Researcher: The target is the tRNA threonylcarbamoyladenosine biosynthesis protein TsaE, or possibly one domain of it, from an unclassified member of the Microgenomates group.

Target sequence: MKQIVATRTENETEALGRQLAGRIKPGTTVALYGELGSGKTVFTRGFARGLGIAKRIISPTFILLREYQLPQSKGRLYHLDLYRVRGTEDLRSIDLIELTKEKDSLVVVEWAEKAKKYLPRKRMEISFVMVPEGRKITVKSNEALLRYIR

Starting minibinder: MSKSKGSYSIEPLKPGGTPLVRIKLKHGKKEQIITMLLTDFEEAKTPEARKKLLDEIEKDFKEELKEVGFSDKEVDEIYEALVEAINEALE

The predicted pose of the binder on its target:
């Protein structure tokens, strides 16, 4: 599946995150790509809210990984921000591969290009590109990662 | 032993030479685990630069502790433990 979505405001980008949270199966890794300020954290805030996580989502300048309990599951949401990661040694220190294997959990990775080789081959990929009218957001996913709601 | 409504652990780690701090907070049924990468602290070249980084962390971290349920006294105590763990991880 490939879908292109245009957003004009932060509220629209957040709403996309909220909508996708309802469609993603447990055990899925979501890789986010894009420049600083392109909407990755805004999307992640919406995504977490769509999972029922009411806690504030702060900018994780120094925070590499946060774990949140999923309210309707035994699993967790793992929110990684790899902005400060310098190399592959940093990634081994957090057992990233093991996080992605948890069947009841979801992983969202900002700056995912820094961990490309360590993420599952079957993953959702979301690219954020700034354009004059707002953002162009490209969602690529294997259909096996999506819930059949109907 | 006094009955705490919450517990915490702050573990300095340097796996493969990468300094980090793992913070586990538990209060009642609430649990939060935070991993902080300390590369900015490694790059801070002056006591003033390090202090600025600590000041930025202090506000957000203390608010997080209050949301978990820790008292003002516990919040201050846990923050001091974080500062000690950061210094240990950088050695």
């Amino acid at each position: 599946m490939k879908q292109i979505v245009a957003t004009r405001t932060e509220n629209e980008t957040e709403a996309l995150g909220r909508q996708l949270a309802g469609r993603i199966k447990p055990g899925t890794t979501v890789a986010l790509y894009g420049e600083l300020g392109s909407g990755k954290t805004v999307f992640t805030r919406g995504f977490a809210r769509g999972l029922g996580i009411a806690k504030r989502i702060i900018s994780p300048t120094f925070i590499l990984l946060r774990e949140y309990q999923l309210p309707q599951s035994k699993g967790r949401l793992y929110h990684l921000d790899l902005y400060r990661v310098r190399g592959t040694e940093d990634l081994r220190s957090i057992d990233l591969i093991e996080l992605t294997k948890e069947k009841d959990s979801l992983v969202v990775v900002e700056w995912a290009e820094k961990a490309k080789k360590y993420l599952p081959r079957k993953r959702m990929e979301i690219s954020f590109v700034m354009v004059p009218e707002g953002r162009k957001i490209t969602v690529k996913s294997n259909e096996a990662l999506l819930r059949y709601i109907r | 032993m006094s009955k705490s409504k919450g517990s915490y652990s702050i573990e300095p780690l340097k796996p493969g030479g990468t300094p980090l701090v793992r913070i586990k907070l538990k209060h009642g049924k609430k649990e939060q685990i935070i991993t902080m990468l300390l590369t900015d602290f490694e790059e801070a070249k002056t006591p003033e630069a390090r202090k600025k980084l600590l000041d930025e962390i202090e506000k957000d971290f203390k608010e997080e502790l209050k949301e978990v349920g820790f008292s003002d006294k516990e919040v201050d105590e846990i923050y001091e433990a974080l500062v000690e763990a950061i210094n240990e991880a950088l050695e």

Modeller: All structures here are computer models, and the effects on binding are predicted from them, not measured.

Researcher: The first trial pairs K5→S and I34→V in the binder. K5, in a loop, has no lasting target contact, while strand residue I34 rests against the target's I63. What happens?

Modeller: The prediction is essentially unchanged, so the starting design remains the running best. S5 makes no lasting contact either. V34 keeps I63 and also meets the target's R66, suggesting that a smaller hydrophobic side chain suffices.

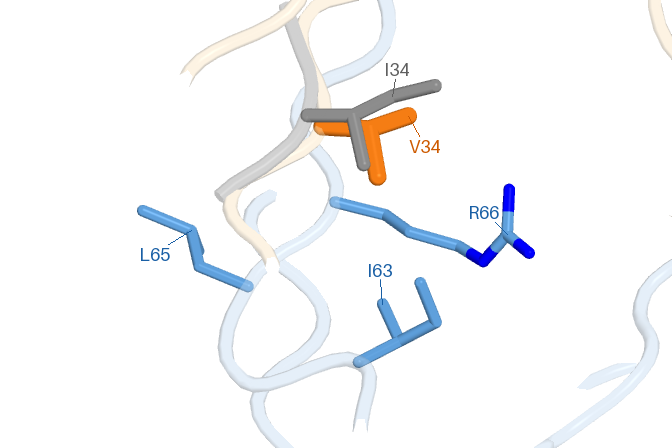
Binder I34→V near target I63, L65 and R66, with the old side chain gray, the new one orange and target residues blue. These views use one predicted model apiece and draw its polar contacts as dashes; the text follows the consensus of the predictions, so the two can differ.

Researcher: Binder L53, in the second helix, lies against the target's F62. What about L53→I?

Modeller: It ranks about level and is not kept. Isoleucine also reaches F62, and probably offers the ring a similar nonpolar surface.

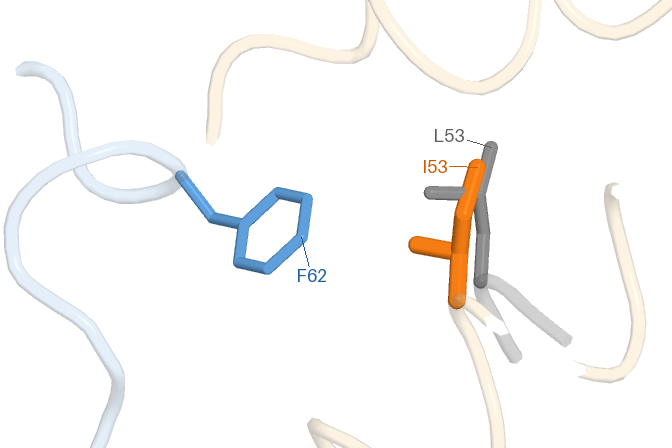
Binder L53→I beside target F62.

Researcher: In that helix, E64 forms a salt bridge with the target's R66. How does E64→A fare?

Modeller: Predicted binding holds steady, and E64 stays. Alanine gives up the bridge and touches the target's I58, while binder E42 loses its bridge to target R86. These charge pairs seem dispensable, or the new nonpolar contact compensates.

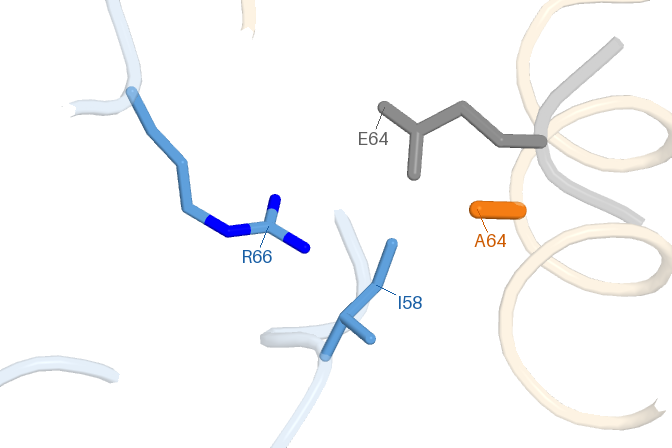
Binder E64→A with target I58 and R66.

Researcher: Binder loop residue K30 has no consistent partner on the target. And K30→Q?

Modeller: That gives a predicted gain and becomes the running best. Q30 settles against the target's K55, so removing a positive charge may ease repulsion. Contacts also shift elsewhere: binder D40 gains a salt bridge to target R86 and binder F41 meets target F62, while E64's bridge disappears.

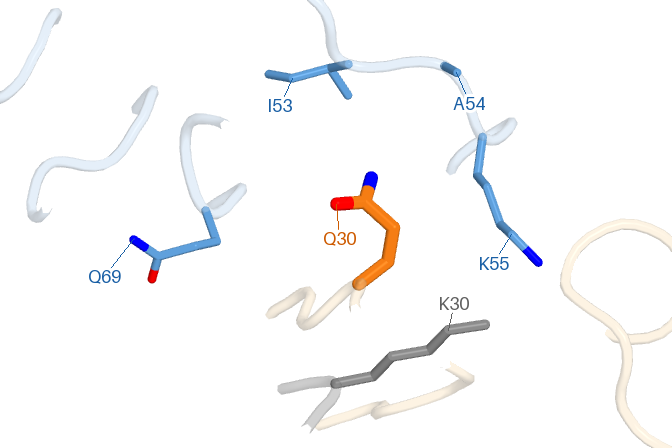
Binder K30→Q near target I53, A54, K55 and Q69.

Researcher: Next is V68→I in the binder's second helix, where valine only grazes the target's R56.

Modeller: The ranking hardly moves, so V68 remains. Isoleucine finds no regular partner, so its extra carbon apparently has little to do.

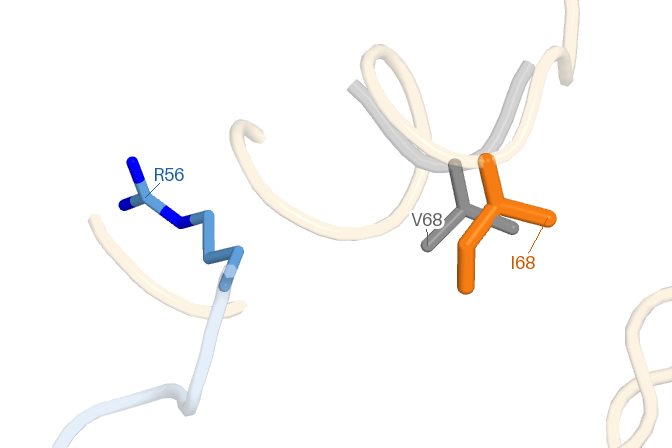
Binder V68→I near target R56.

Researcher: What of E31→P with I57→F? The binder's loop residue E31 forms a salt bridge with target R76, and its helical I57 touches target F62.

Modeller: The pair comes out ahead in the prediction, and both join the running best. P31 loses the bridge and only skims the target's E67, Y68 and Q69. F57 spreads across target P60, F62 and I63. An aromatic ring plausibly covers this hydrophobic loop more fully, but proline may also help by stiffening the binder's loop, and the effects cannot be separated.

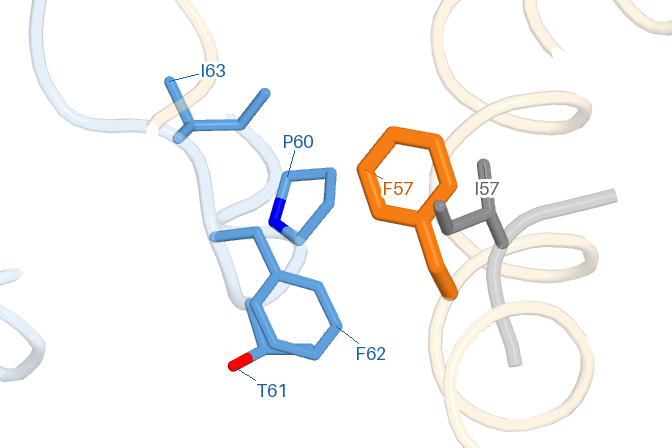
Binder I57→F with target P60, T61, F62 and I63.

Researcher: One helical turn along, binder F61 lightly touches the target's P60. What does F61→I do?

Modeller: Predicted binding is weaker, so F61 stays. Isoleucine just brushes target F62. Binder D40 and L53 lose their contacts with F62, and F57 loses target I63. Despite touching little itself, the larger ring may hold its neighbours in position.

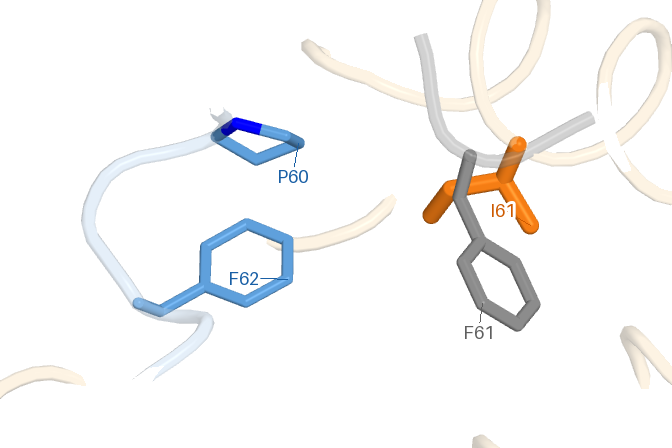
Binder F61→I near target P60 and F62.

Researcher: Q32, on the binder's third strand, leans on the target's Y68. How about Q32→T?

Modeller: There is no appreciable predicted difference, and it is set aside. Threonine preserves the Y68 contact, so glutamine's length seems unnecessary.

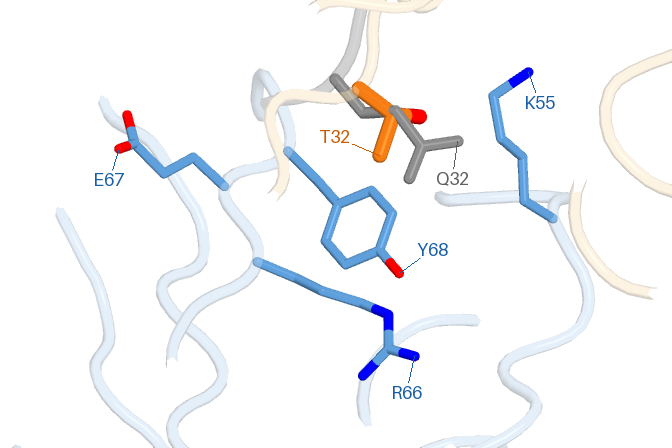
Binder Q32→T among target K55, R66, E67 and Y68.

Researcher: Its neighbour I33 lies against the target's E67, and their backbones are hydrogen-bonded. What follows from I33→P?

Modeller: A large predicted loss, so the substitution is dropped. P33 still shows both the contact and a backbone bond with E67, but binder Q32 loses target Y68 and binder D40 loses target F62. Proline lacks an amide hydrogen and restricts the backbone, so it probably strains the pairing between binder and target strands.

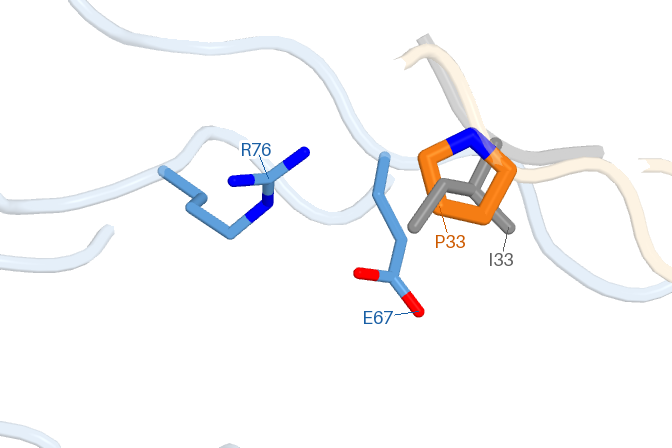
Binder I33→P with target E67 and R76.

Researcher: Now take T18→G with T35→M. Binder T18 sits in a loop against target S93, while strand residue T35 makes backbone hydrogen bonds to target L64 and L65.

Modeller: This design ranks far worse, and neither is retained. G18 has only a faint touch on the target's D90 and S93. M35 keeps the backbone bonds and adds side-chain contact with L65. Glycine might loosen the loop, or methionine might crowd the paired strands; either could be responsible.

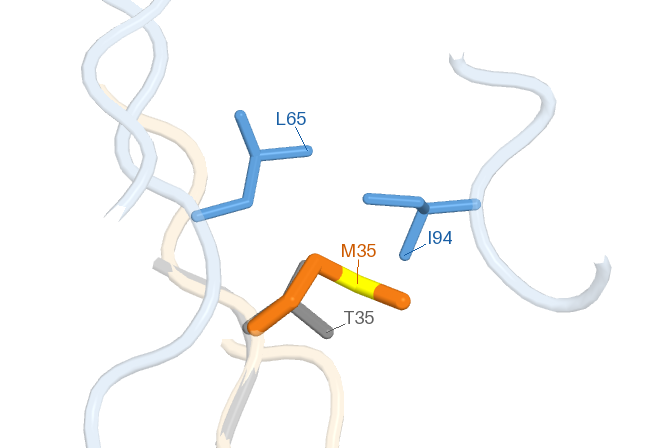
Binder T35→M near target L65 and I94.

Researcher: What about D40→E and E67→N in the binder's helices? D40 touches target F62 and forms salt bridges with target R84 and R86. The binder's E67 is marginally in contact with target R56.

Modeller: The prediction stays about level, leaving the running best as it is. E40 retains F62 and both bridges, and N67 lies against R56. Either acidic side chain appears to suit the arginine pair.

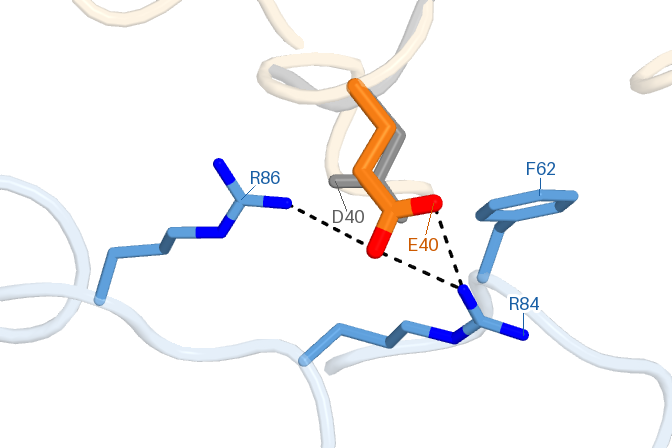
Binder D40→E with target F62, R84 and R86.

Researcher: Consider L37→M with E56→K. Binder L37 bonds backbone to backbone with target F62 and nestles among target L64, R84, V85 and D90. In the binder's second helix, E56 grazes target T61, F62 and R84.

Modeller: The design is less likely to bind, by the model, so both are discarded. M37 keeps leucine's partners, whereas K56 has no lasting ones. A positive charge near R84 may be unfavorable, although methionine's greater flexibility could also cost something.

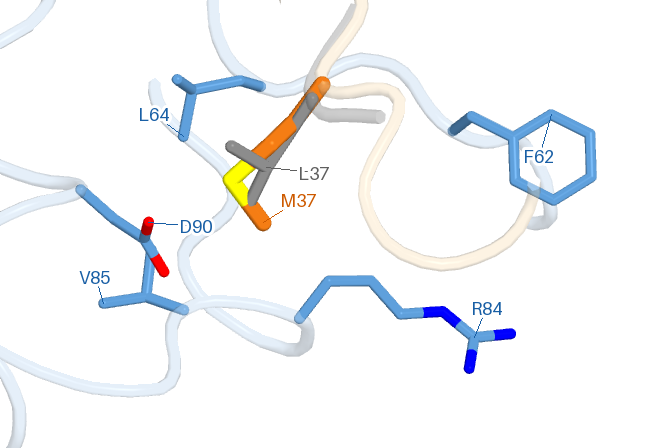
Binder L37→M among target F62, L64, R84, V85 and D90.

Researcher: In the running best, binder Q30 lightly contacts the target's G52, A54 and K55. How does Q30→L compare?

Modeller: It comes out roughly even, and Q30 remains. Leucine lies against target I53, K55 and Y68 without a predicted benefit. Both uncharged residues serve, which fits the idea that lysine's charge is the drawback here.

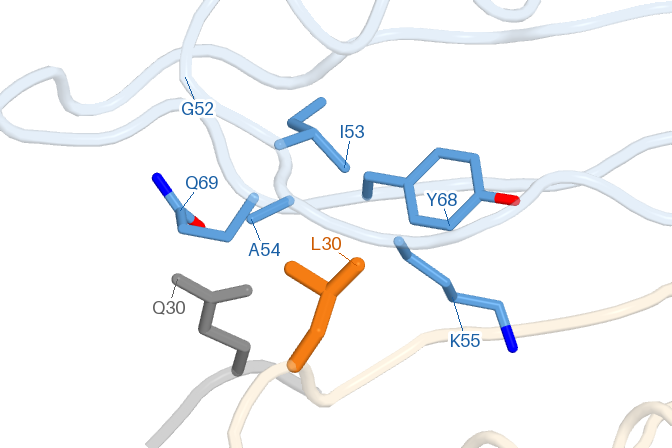
Binder Q30→L near target G52, I53, A54, K55, Y68 and Q69.

Researcher: And Q32→M with T35→E? On the binder's strand, Q32 touches target Y68, and T35 pairs with the backbone of target L64 and L65.

Modeller: They fall far behind in the prediction and are not carried forward. M32 contacts target K55 and Y68. E35 keeps the backbone bonds, touches L65 and hydrogen-bonds to target S93. Burying a charge beside leucine could be costly. Both long replacements for T35 accompany large predicted losses, hinting at limited room, though neither is tested alone.

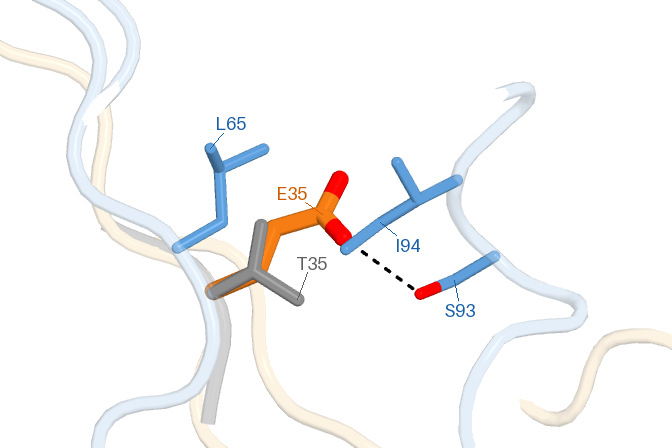
Binder T35→E with target L65, S93 and I94.

Researcher: What happens with I33→T and I34→M? Binder I33 touches target E67 and bonds to its backbone, while binder I34 rests on target I63.

Modeller: Predicted binding is stronger, and both enter the running best. T33 preserves the E67 interactions, and threonine suits a strand while being more polar beside glutamate. M34 reaches target I63 and R66, and binder M36 now meets target F62 and I63. Closer packing may help, but V34 also reaches R66 with no gain, and neither substitution can be credited alone.

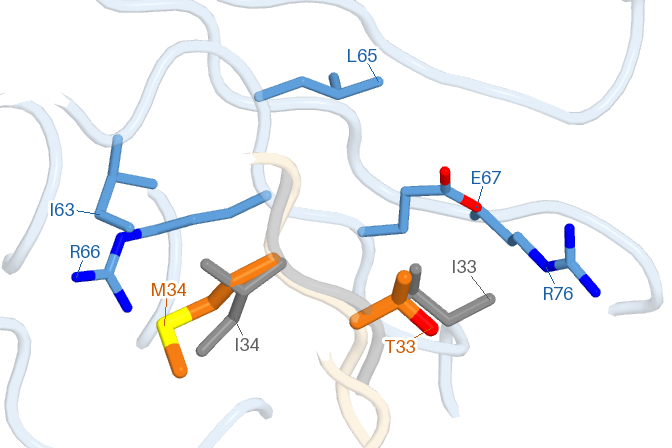
Binder I33→T and I34→M with target I63, L65, R66, E67 and R76.

Researcher: Which design is best overall, and what does this target want?

Modeller: That last design, which carries K30→Q, E31→P, I33→T, I34→M and I57→F. It ranks far better than the start, with a confidently predicted interface.

Final sequence: MSKSKGSYSIEPLKPGGTPLVRIKLKHGKQPQTMTMLLTDFEEAKTPEARKKLLDEFEKDFKEELKEVGFSDKEVDEIYEALVEAINEALE

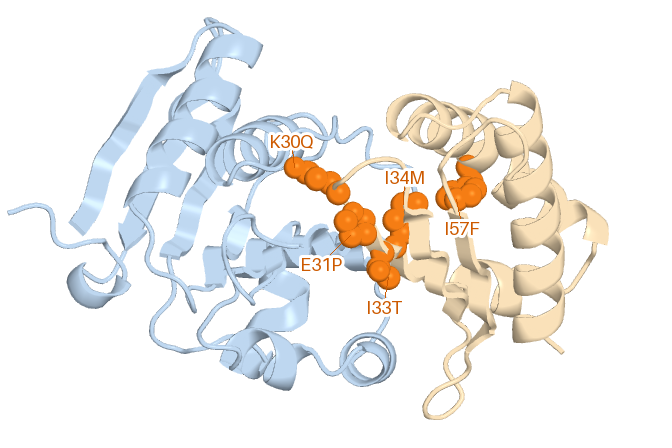
The final complex, with the target pale blue, the binder pale orange and side chains that differ from the start as orange spheres.

The predictions favor a binder strand whose positions 33, 35 and 37 pair with the target's backbone at E67, L65, L64 and F62. They favor hydrophobic cover for the target's P60, F62 and I63, supplied by binder M34, M36, F41, L53 and F57, with aromatic F61 alongside. An acidic residue at binder position 40 suits target R84 and R86, and an uncharged one at 30 suits the area around target K55.

They argue against proline at binder position 33, a smaller isoleucine at 61 and lysine at 30. Evidence against long side chains at 35, glycine at 18, methionine at 37 and lysine at 56 is less certain, because each comes with another substitution.